# Edits to an antibody Fv against a Halobacteriales DUF3006 protein

The target was a DUF3006 domain-containing protein from Halobacteriales.

Target sequence: MTADGSNVADGRYTAVLDRFETTDGGEELAVLLLESGDEVVAERAIPTWRLPENARRQDAVLELALRNGYVVSMTYDPETTERRTEEAQSRFDRLAERPGEESGDGNGKS

Starting Fv, numbered sequentially along each chain: VH: QVQLKQSGPGLVQPSQSLSITCTVSGFSSKDYEDHWVRQSPGKGLEWLGVIYSGGSKKYNTPFTSRLSINKDNSKSQVFFKMNSLQSNDTAIYYCARLVYSEEEDIWYWGQGTLVTVSA VL: DILLTQSPVILSVSPGERVSFSCRASQSVIMEFHWYQQRTNGSPRLLIKYATILESGIPSRFSGSGSGTDFTLSINSVESEDIADYYCQQGYKKPLTFGAGTKLELK

Predicted starting complex, target first:
């Protein structure tokens, strides 16, 4: 049956590409966070090359379908992706008093 | 219904080039990939490469120097070309289209093209 | 490249029997695993996708199980139309690779 890492029902979900991981064999996986309402309810890892080509980036928003606990389809949502990116940038700009950081020292400031 | 129809020559002389055209009919989404697979007595089923709807490509490493996949969107055609054929390239060559959809992704296969490279 | 090892090479069964096809991957492919049928003179026909999901239009007597490295295709009551070669395929890592196949024949 389905792998037991998350007990979520089959159906459609909004998902966010959270990160990429590289296996010991050099294969790149995309880690998708499945959302229900305002909460992350599950995590799924799939090979990056299985994603639609234009969705292979961090914070991409997708609509996906789950069957037997596994991802069987994905559709990239560029409009929501742009909206969420703009909202996150605006939040960061309000917290930061100076634009951008120079290389080297920038990583230590938060 | 999406259908893939293949054309191209059946008999090829050693060191010549192979060309196969895959014509796709029926309605499909803008999100798809066209793959090529061959089936030979020596190596069975073998993935050769892919062309994406936007035109980018990836080939299986042993074939990179002699394989070229192209397409013509206005004619709904995908072109497979392989140079420098030898007798161990005798195989049935297939095109296959992966179509992304909201419910699930769907594969469609061509009928295959038998290619014989005379010894 | 990920090697898929199918066993046995040939399955001989009587009509109505249950049959199972085995495929082992040389490394985990998670659920990126598929089963195909190929009848004489036919193209490969997808039966099972993502290890367990029956493709639309495939009879319910077909089922798939497994994850990671060990996968099984089952037919719960073999019919004469099921005489064919059966192949496993992984989609986890490029190049995509196939098993060598198992031939199903009737006794």
């Amino acid at each position: 049956m389905t792998a037991d890492g998350s007990n979520v029902a089959d159906g459609r979900y909004t998902a966010v590409l959270d990160r990429f991981e590289t296996t010991d064999g050099g294969e790149e996986l995309a880690v998708l966070l499945l959302e229900s309402g305002d909460e992350v309810v599950a995590e799924r890892a799939i090979p990056t090359w299985r994603l639609p080509e234009n969705a292979r980036r961090q914070d991409a928003v997708l609509e996906l379908a789950l069957r037997n606990g596994y991802v069987v389809s994905m559709t990239y949502d560029p409009e929501t992706t742009e909206r969420r990116t703009e909202e996150a940038q605006s939040r960061f700009d309000r917290l930061a008093e100076r634009p951008g950081e120079e290389s080297g020292d920038g990583n230590g400031k938060s | 219904q999406v259908q893939l129809k293949q054309s191209g020559p059946g008999l090829v002389q050693p060191s010549q080039s192979l060309s196969i055209t895959c014509t796709v009919s029926g309605f499909s989404s803008k999100d798809y990939e066209d793959h090529w697979v061959r089936q030979s007595p020596g190596k069975g089923l073998e993935w050769l490469g892919v062309i994406y709807s936007g035109g980018s490509k990836k080939y299986n490493t042993p074939f990179t120097s002699r394989l070229s996949i192209n397409k013509d969107n206005s004619k709904s055609q995908v072109f497979f070309k392989m140079n420098s054929l030898q007798s161990n390239d005798t195989a049935i060559y297939y095109c296959a289209r992966l179509v992304y959809s909201e419910e699930e992704d769907i594969w469609y296969w061509g009928q295959g093209t038998l290619v014989t490279v005379s010894a | 490249d990920i090697l898929l090892t199918q066993s046995p090479v040939i399955l001989s069964v009587s009509p109505g029997e249950r049959v199972s096809f085995s495929c082992r991957a040389s490394q985990s492919v998670i659920m990126e695993f598929h089963w195909y049928q190929q009848r004489t003179n036919g193209s490969p026909r997808l039966l099972i996708k993502y290890a367990t999901i029956l493709e639309s239009g495939i009879p319910s007597r077909f089922s798939g199980s497994g994850s990671g490295t060990d996968f099984t295709l089952s037919i719960n009551s073999v019919e004469s139309e099921d005489i064919a070669d059966y192949y496993c395929q992984q989609g986890y890592k490029k190049p995509l690779t196939f098993g060598a196949g198992t031939k199903l024949e009737l006794k």

All structures and outcomes described here were computed, not measured.

1. Light M31F/E32F replaced a methionine resting on target Tyr70 and a glutamate that touched target Pro47, hydrogen-bonded to Tyr70 and formed a salt bridge with Arg50. Predicted binding was greatly reduced relative to the starting baseline. No reliable pose emerged, although losing the charge pair was a plausible cause.

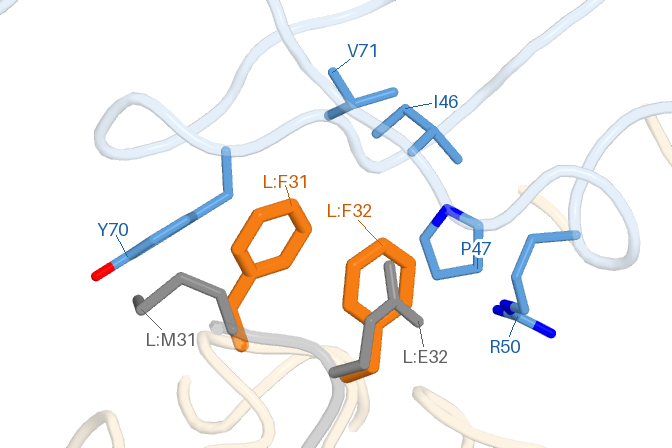
Light M31F/E32F is shown near target Pro47, Arg50 and Tyr70, with old side chains gray, new ones orange and target residues blue. Throughout, dashed lines are the polar contacts of just the one model drawn; only those that persist from model to model count as bonds in the text.

2. Heavy D105S/light Y50L changed an aspartate paired backbone to backbone with target Val72, and a tyrosine that hydrogen-bonded to target Arg50 and lay against Arg50, Tyr70 and Val72. The modelled interaction got weaker. The new contacts were uncertain, but leucine lacks the ring and hydroxyl that probably suited this patch.

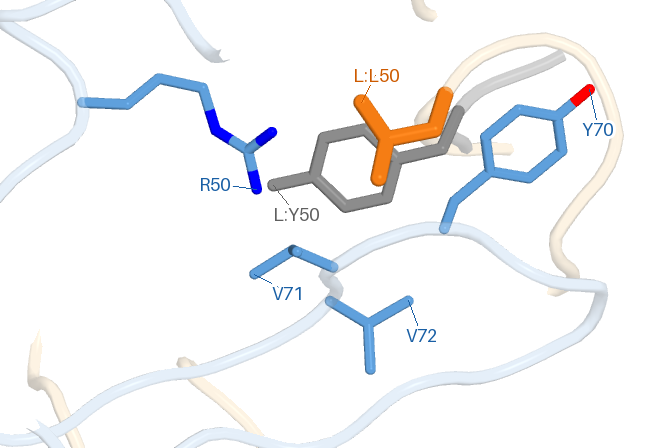
Light Y50L is shown with target Arg50, Tyr70 and Val72.

3. Light L54R/Y92R altered a leucine that grazed target Arg67 and a tyrosine that contacted target Glu27, Leu29 and Pro47, with a backbone hydrogen bond to Trp49. The predicted effect was strongly negative. The complex could not be placed confidently; arginine may have been a poor substitute for a ring on that partly hydrophobic surface.

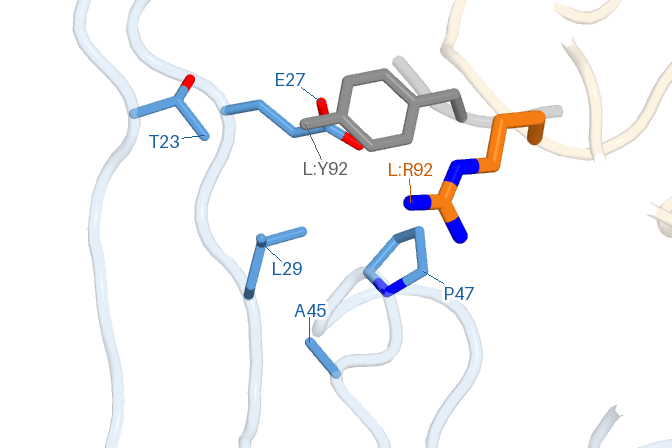
Light Y92R is shown with target Glu27, Leu29 and Pro47.

4. Light M31V/K93R exchanged side chains lying against target Tyr70 and Glu27, respectively. The pair was computed to be unfavorable. Valine may have been too short to reach Tyr70, but there was no dependable structure to check this against.

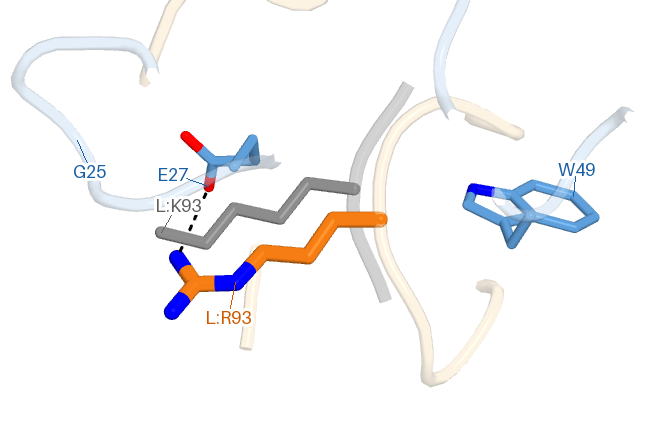
Light K93R appears beside target Gly25, Glu27 and Trp49.

5. Light E32D/G91L shortened the acid paired with target Arg50 and enlarged a glycine whose backbone hydrogen-bonded to target Trp49. The edits were predicted to weaken binding. Light Asp32 kept the salt bridge but stopped packing against Arg50, while light Leu91 kept the backbone bond and added contact with Trp49. Shorter reach or crowding might have been responsible.

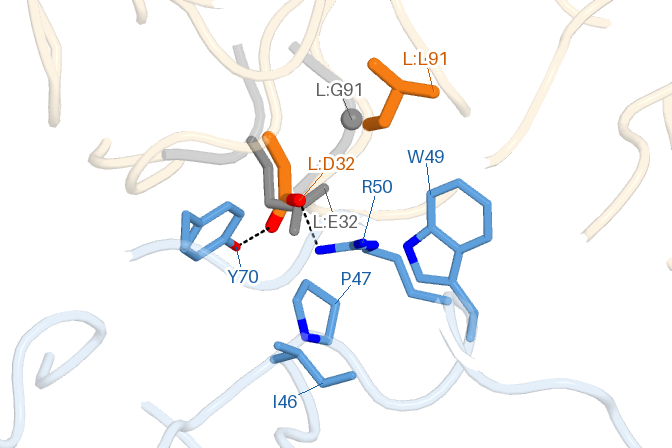
Light E32D/G91L appears beside target Trp49, Arg50 and Tyr70.

6. Heavy S101Y/E102Y replaced a serine that skimmed target Ser73 and Thr75 and a glutamate with a backbone hydrogen bond to Ser73. Predicted binding was essentially unchanged, and the baseline stayed. Heavy Tyr101 remained peripheral, while heavy Tyr102 added packing and hydrogen bonds with target Arg12. The contacts did not explain the lack of gain.

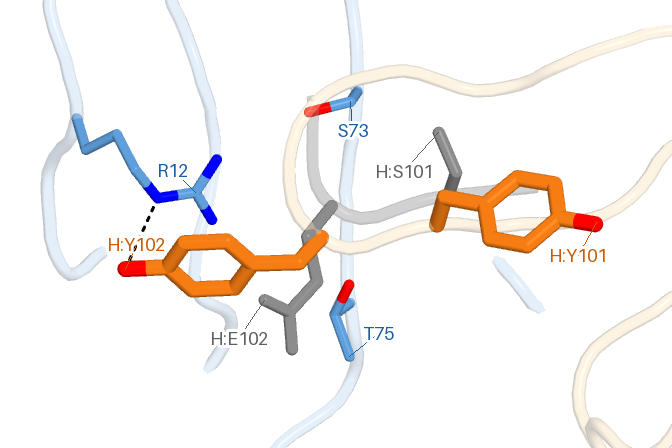
Heavy S101Y/E102Y is drawn with target Arg12, Ser73 and Thr75.

7. Heavy E103Y/light E32Y removed two glutamates, the first backbone-bonded to target Ser73 and the second paired with target Arg50. The modelled interaction got much weaker. No pose was trustworthy, but the result suggested that a hydroxyl could not replace the negative charge at light position 32.

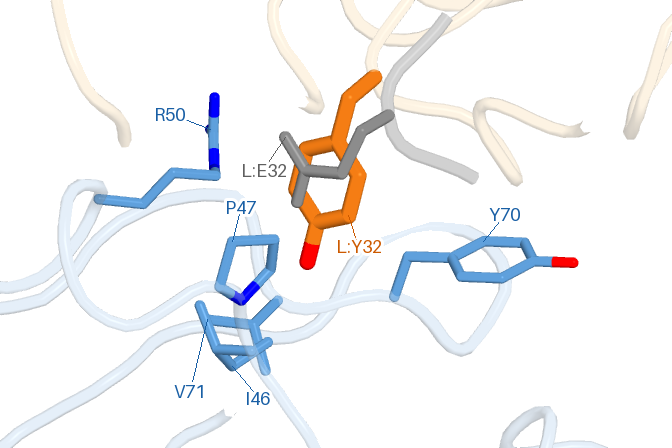
Light E32Y is drawn with target Pro47, Arg50 and Tyr70.

8. Light G91D changed only the glycine whose backbone bonded to target Trp49. The predicted effect was negative. The pose was uncertain; together with the leucine in trial 5, this suggested little room for a side chain, or a backbone shape that preferred glycine.

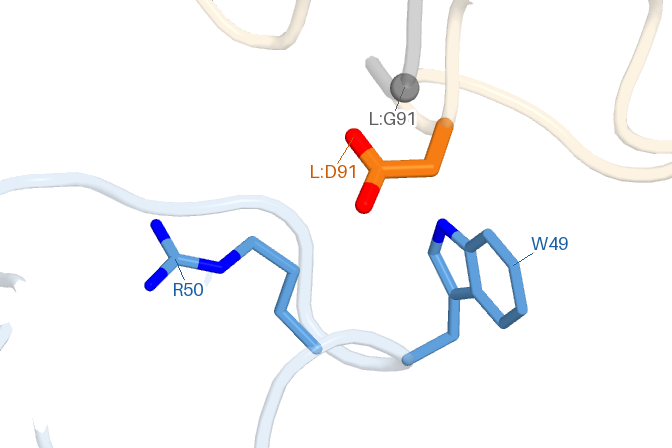
Light G91D is shown near target Trp49 and Arg50.

9. Heavy E104S/light E32L replaced the acids that formed salt bridges with target Arg67 and Arg50, respectively. The combination was computed to be highly unfavorable. It gave no credible pose, and the loss of either charge pair could have contributed.

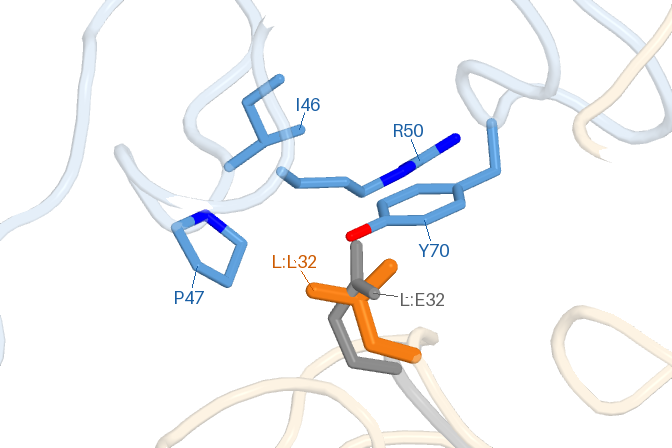
Light E32L is overlaid on the baseline pose near target Pro47, Arg50 and Tyr70.

10. Light E32R/K93T reversed the charge facing target Arg50 and shortened a residue touching target Glu27. Predicted binding was sharply reduced. New contacts could not be assigned, though repulsion between light Arg32 and target Arg50 was a reasonable suspicion.

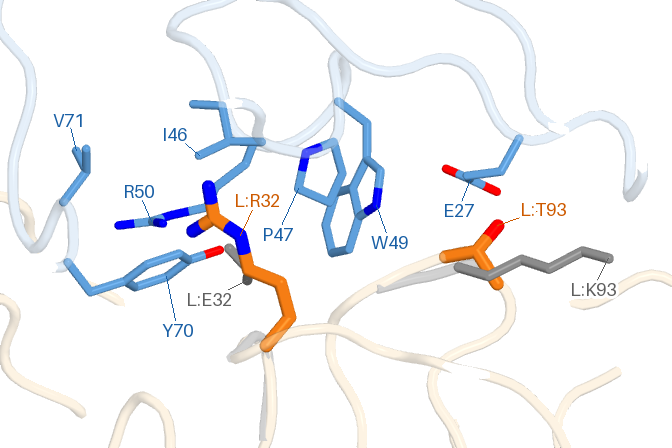
Light E32R/K93T is overlaid on the baseline pose near target Glu27, Arg50 and Tyr70.

11. Heavy D105K reversed the charge of the residue whose backbone paired with that of target Val72. The edit was predicted to weaken binding. The lysine instead bonded to the backbone of target Arg50, bringing like charges together, and light Tyr92 lost contact with target Pro47 and Trp49. The lost backbone pairing and the repulsion probably contributed.

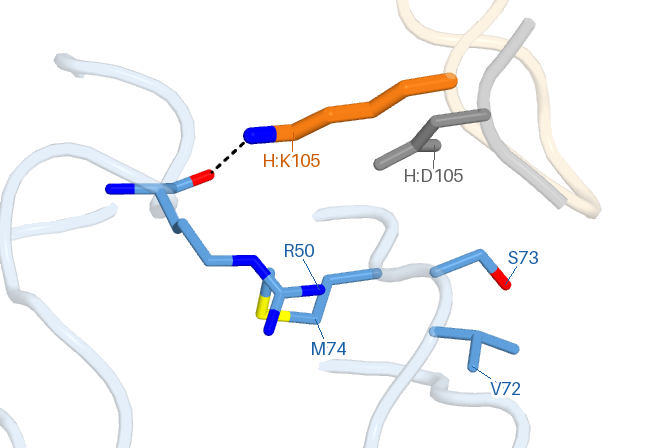
Heavy D105K appears with target Arg50, Val72 and Met74.

12. Heavy E102R reversed the charge of a residue backbone-bonded to target Ser73. Predicted binding was improved, and the variant became the baseline. The arginine kept that bond and added packing and a backbone hydrogen bond with target Arg12, despite their like charges. Tyrosine had made similar contacts without benefit in trial 6, so these did not fully explain the gain.

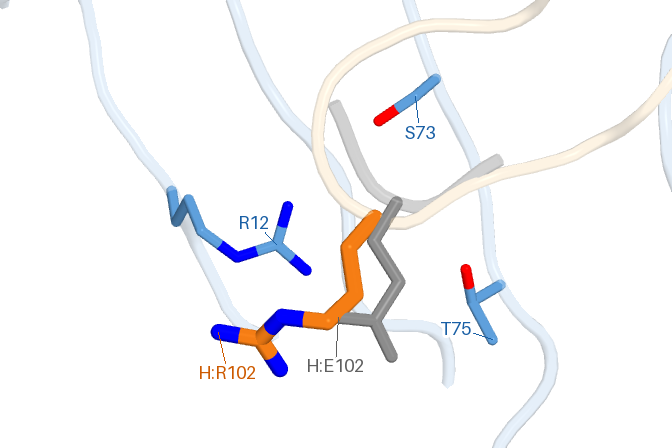
Heavy E102R appears with target Arg12, Ser73 and Thr75.

13. Light E32Q/Y92N put amides in place of the glutamate paired with target Arg50 and the tyrosine covering target Glu27, Leu29 and Pro47. The predicted effect was strongly negative. No reliable arrangement was found. Glutamine retains roughly the shape of glutamate, which pointed to the missing charge, the missing ring or both.

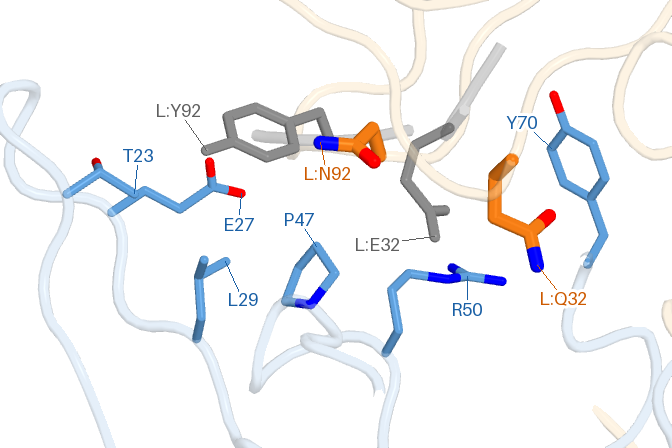
Light E32Q/Y92N is shown with target Glu27, Leu29, Pro47 and Arg50.

14. Heavy G54L/light K94L changed a glycine that scarcely reached target Glu53 and a lysine lying against target Trp49. The modelled interaction got stronger, and both edits entered the baseline. Heavy Leu54 packed against target Glu53 and Asn54, with a backbone hydrogen bond to Glu53, while light Leu94 stayed on Trp49. Elsewhere, heavy Glu33 gained a salt bridge with target Arg56, and heavy His35 and Tyr100 met target Trp49 and Arg50, respectively. Light Tyr92 lost its contacts with target Pro47 and Trp49. Broader packing probably helped, though neither edit was tested alone.

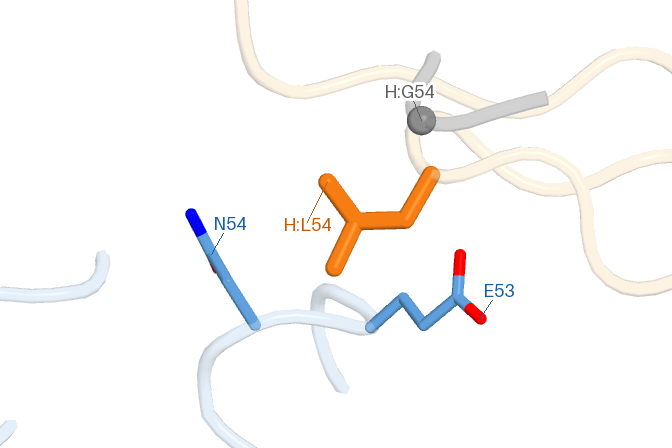
Heavy G54L is shown with target Glu53 and Asn54.

15. Light Y50W enlarged the ring that hydrogen-bonded to target Arg50 and touched Arg50, Tyr70 and Val72. The edit was computed to be unfavorable. Tryptophan kept Tyr70 and Val72 but lost Arg50. Despite some new contacts elsewhere, heavy Glu33 lost its salt bridge and heavy Tyr100 stopped packing against target Arg50 and Leu51. As with leucine in trial 2, the result suggested that the size and hydroxyl of tyrosine fitted better.

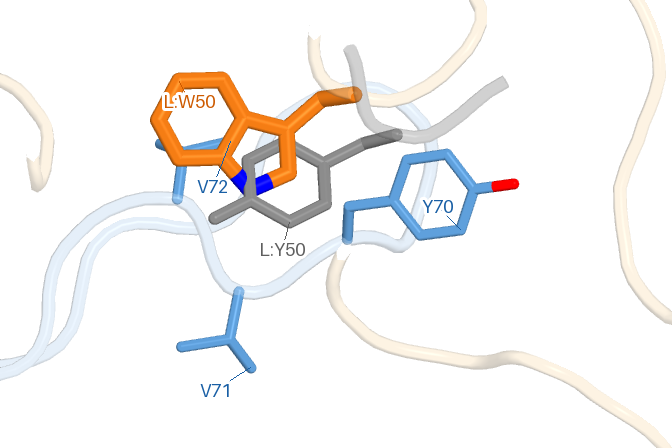
Light Y50W is drawn near target Tyr70 and Val72, with the earlier binder overlaid on the new pose.

16. Heavy Y52F/light I30R removed the hydroxyl from a ring contacting target Glu53 and Arg56 and replaced an isoleucine resting on target Tyr70. The pair was predicted to strengthen binding and was kept. Heavy Phe52 retained its contacts and also reached target Trp49, whereas light Arg30 only brushed target Leu29 and Ala45. Heavy Ser101 gained a backbone hydrogen bond to target Ser73. Fuller enclosure of Trp49 was a plausible reason, although the edits were not separated.

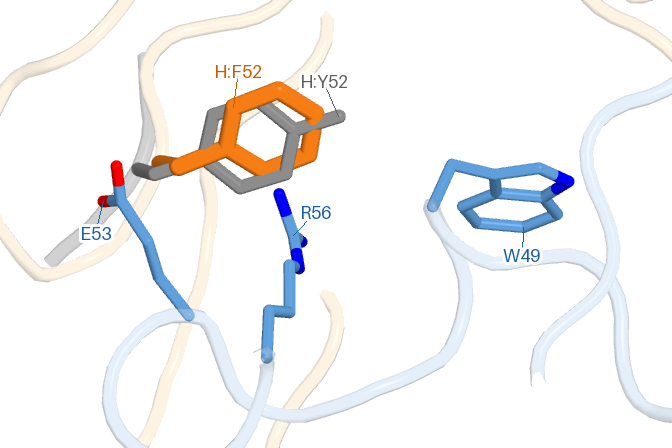
Heavy Y52F is drawn near target Trp49, Glu53 and Arg56.

The best design carried heavy Y52F/G54L/E102R and light I30R/K94L. Its interface was modelled with confidence, and its predicted binding was greatly improved over the start.

Final sequence: VH: QVQLKQSGPGLVQPSQSLSITCTVSGFSSKDYEDHWVRQSPGKGLEWLGVIFSLGSKKYNTPFTSRLSINKDNSKSQVFFKMNSLQSNDTAIYYCARLVYSREEDIWYWGQGTLVTVSA VL: DILLTQSPVILSVSPGERVSFSCRASQSVRMEFHWYQQRTNGSPRLLIKYATILESGIPSRFSGSGSGTDFTLSINSVESEDIADYYCQQGYKLPLTFGAGTKLELK

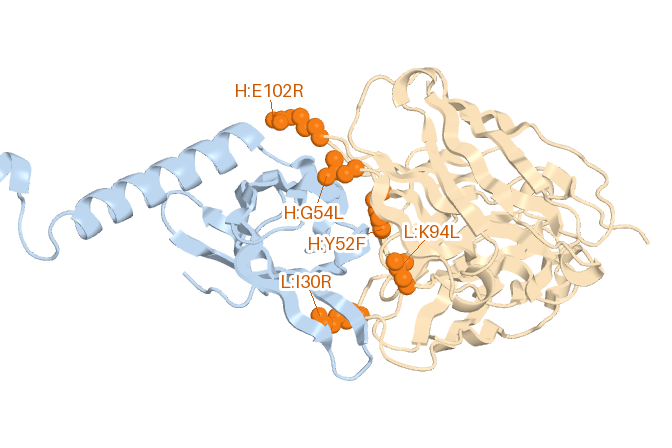
The final complex is shown with the target pale blue, the binder pale orange and side chains that differ from the start as orange spheres.

The predictions favored an acid at light position 32 and tyrosine at light position 50, both engaging target Arg50. Every variant lacking that acid fared far worse, although each carried a second edit. Around target Trp49, they favored aromatic and nonpolar side chains, including heavy Phe52 and Trp107 and light Leu94 and Leu96, with light Gly91 left small. Light Met31 covered target Tyr70, light Tyr92 covered target Glu27 and Leu29, and heavy Leu54 extended the packing to target Asn54.

Along target Val72 and Ser73, the preferred design used backbone hydrogen bonds from heavy Ser101, Arg102 and Asp105. Heavy Glu33 and Glu104 paired with target Arg56 and Arg67, respectively, and heavy Arg102 formed a salt bridge with target Glu63 in the final model, which may explain its advantage. The predictions argued against aspartate at light position 91, tryptophan at light position 50 and lysine at heavy position 105. On the less direct evidence of paired edits, they also disfavored removing the charge of light Glu32 or the ring of light Tyr92.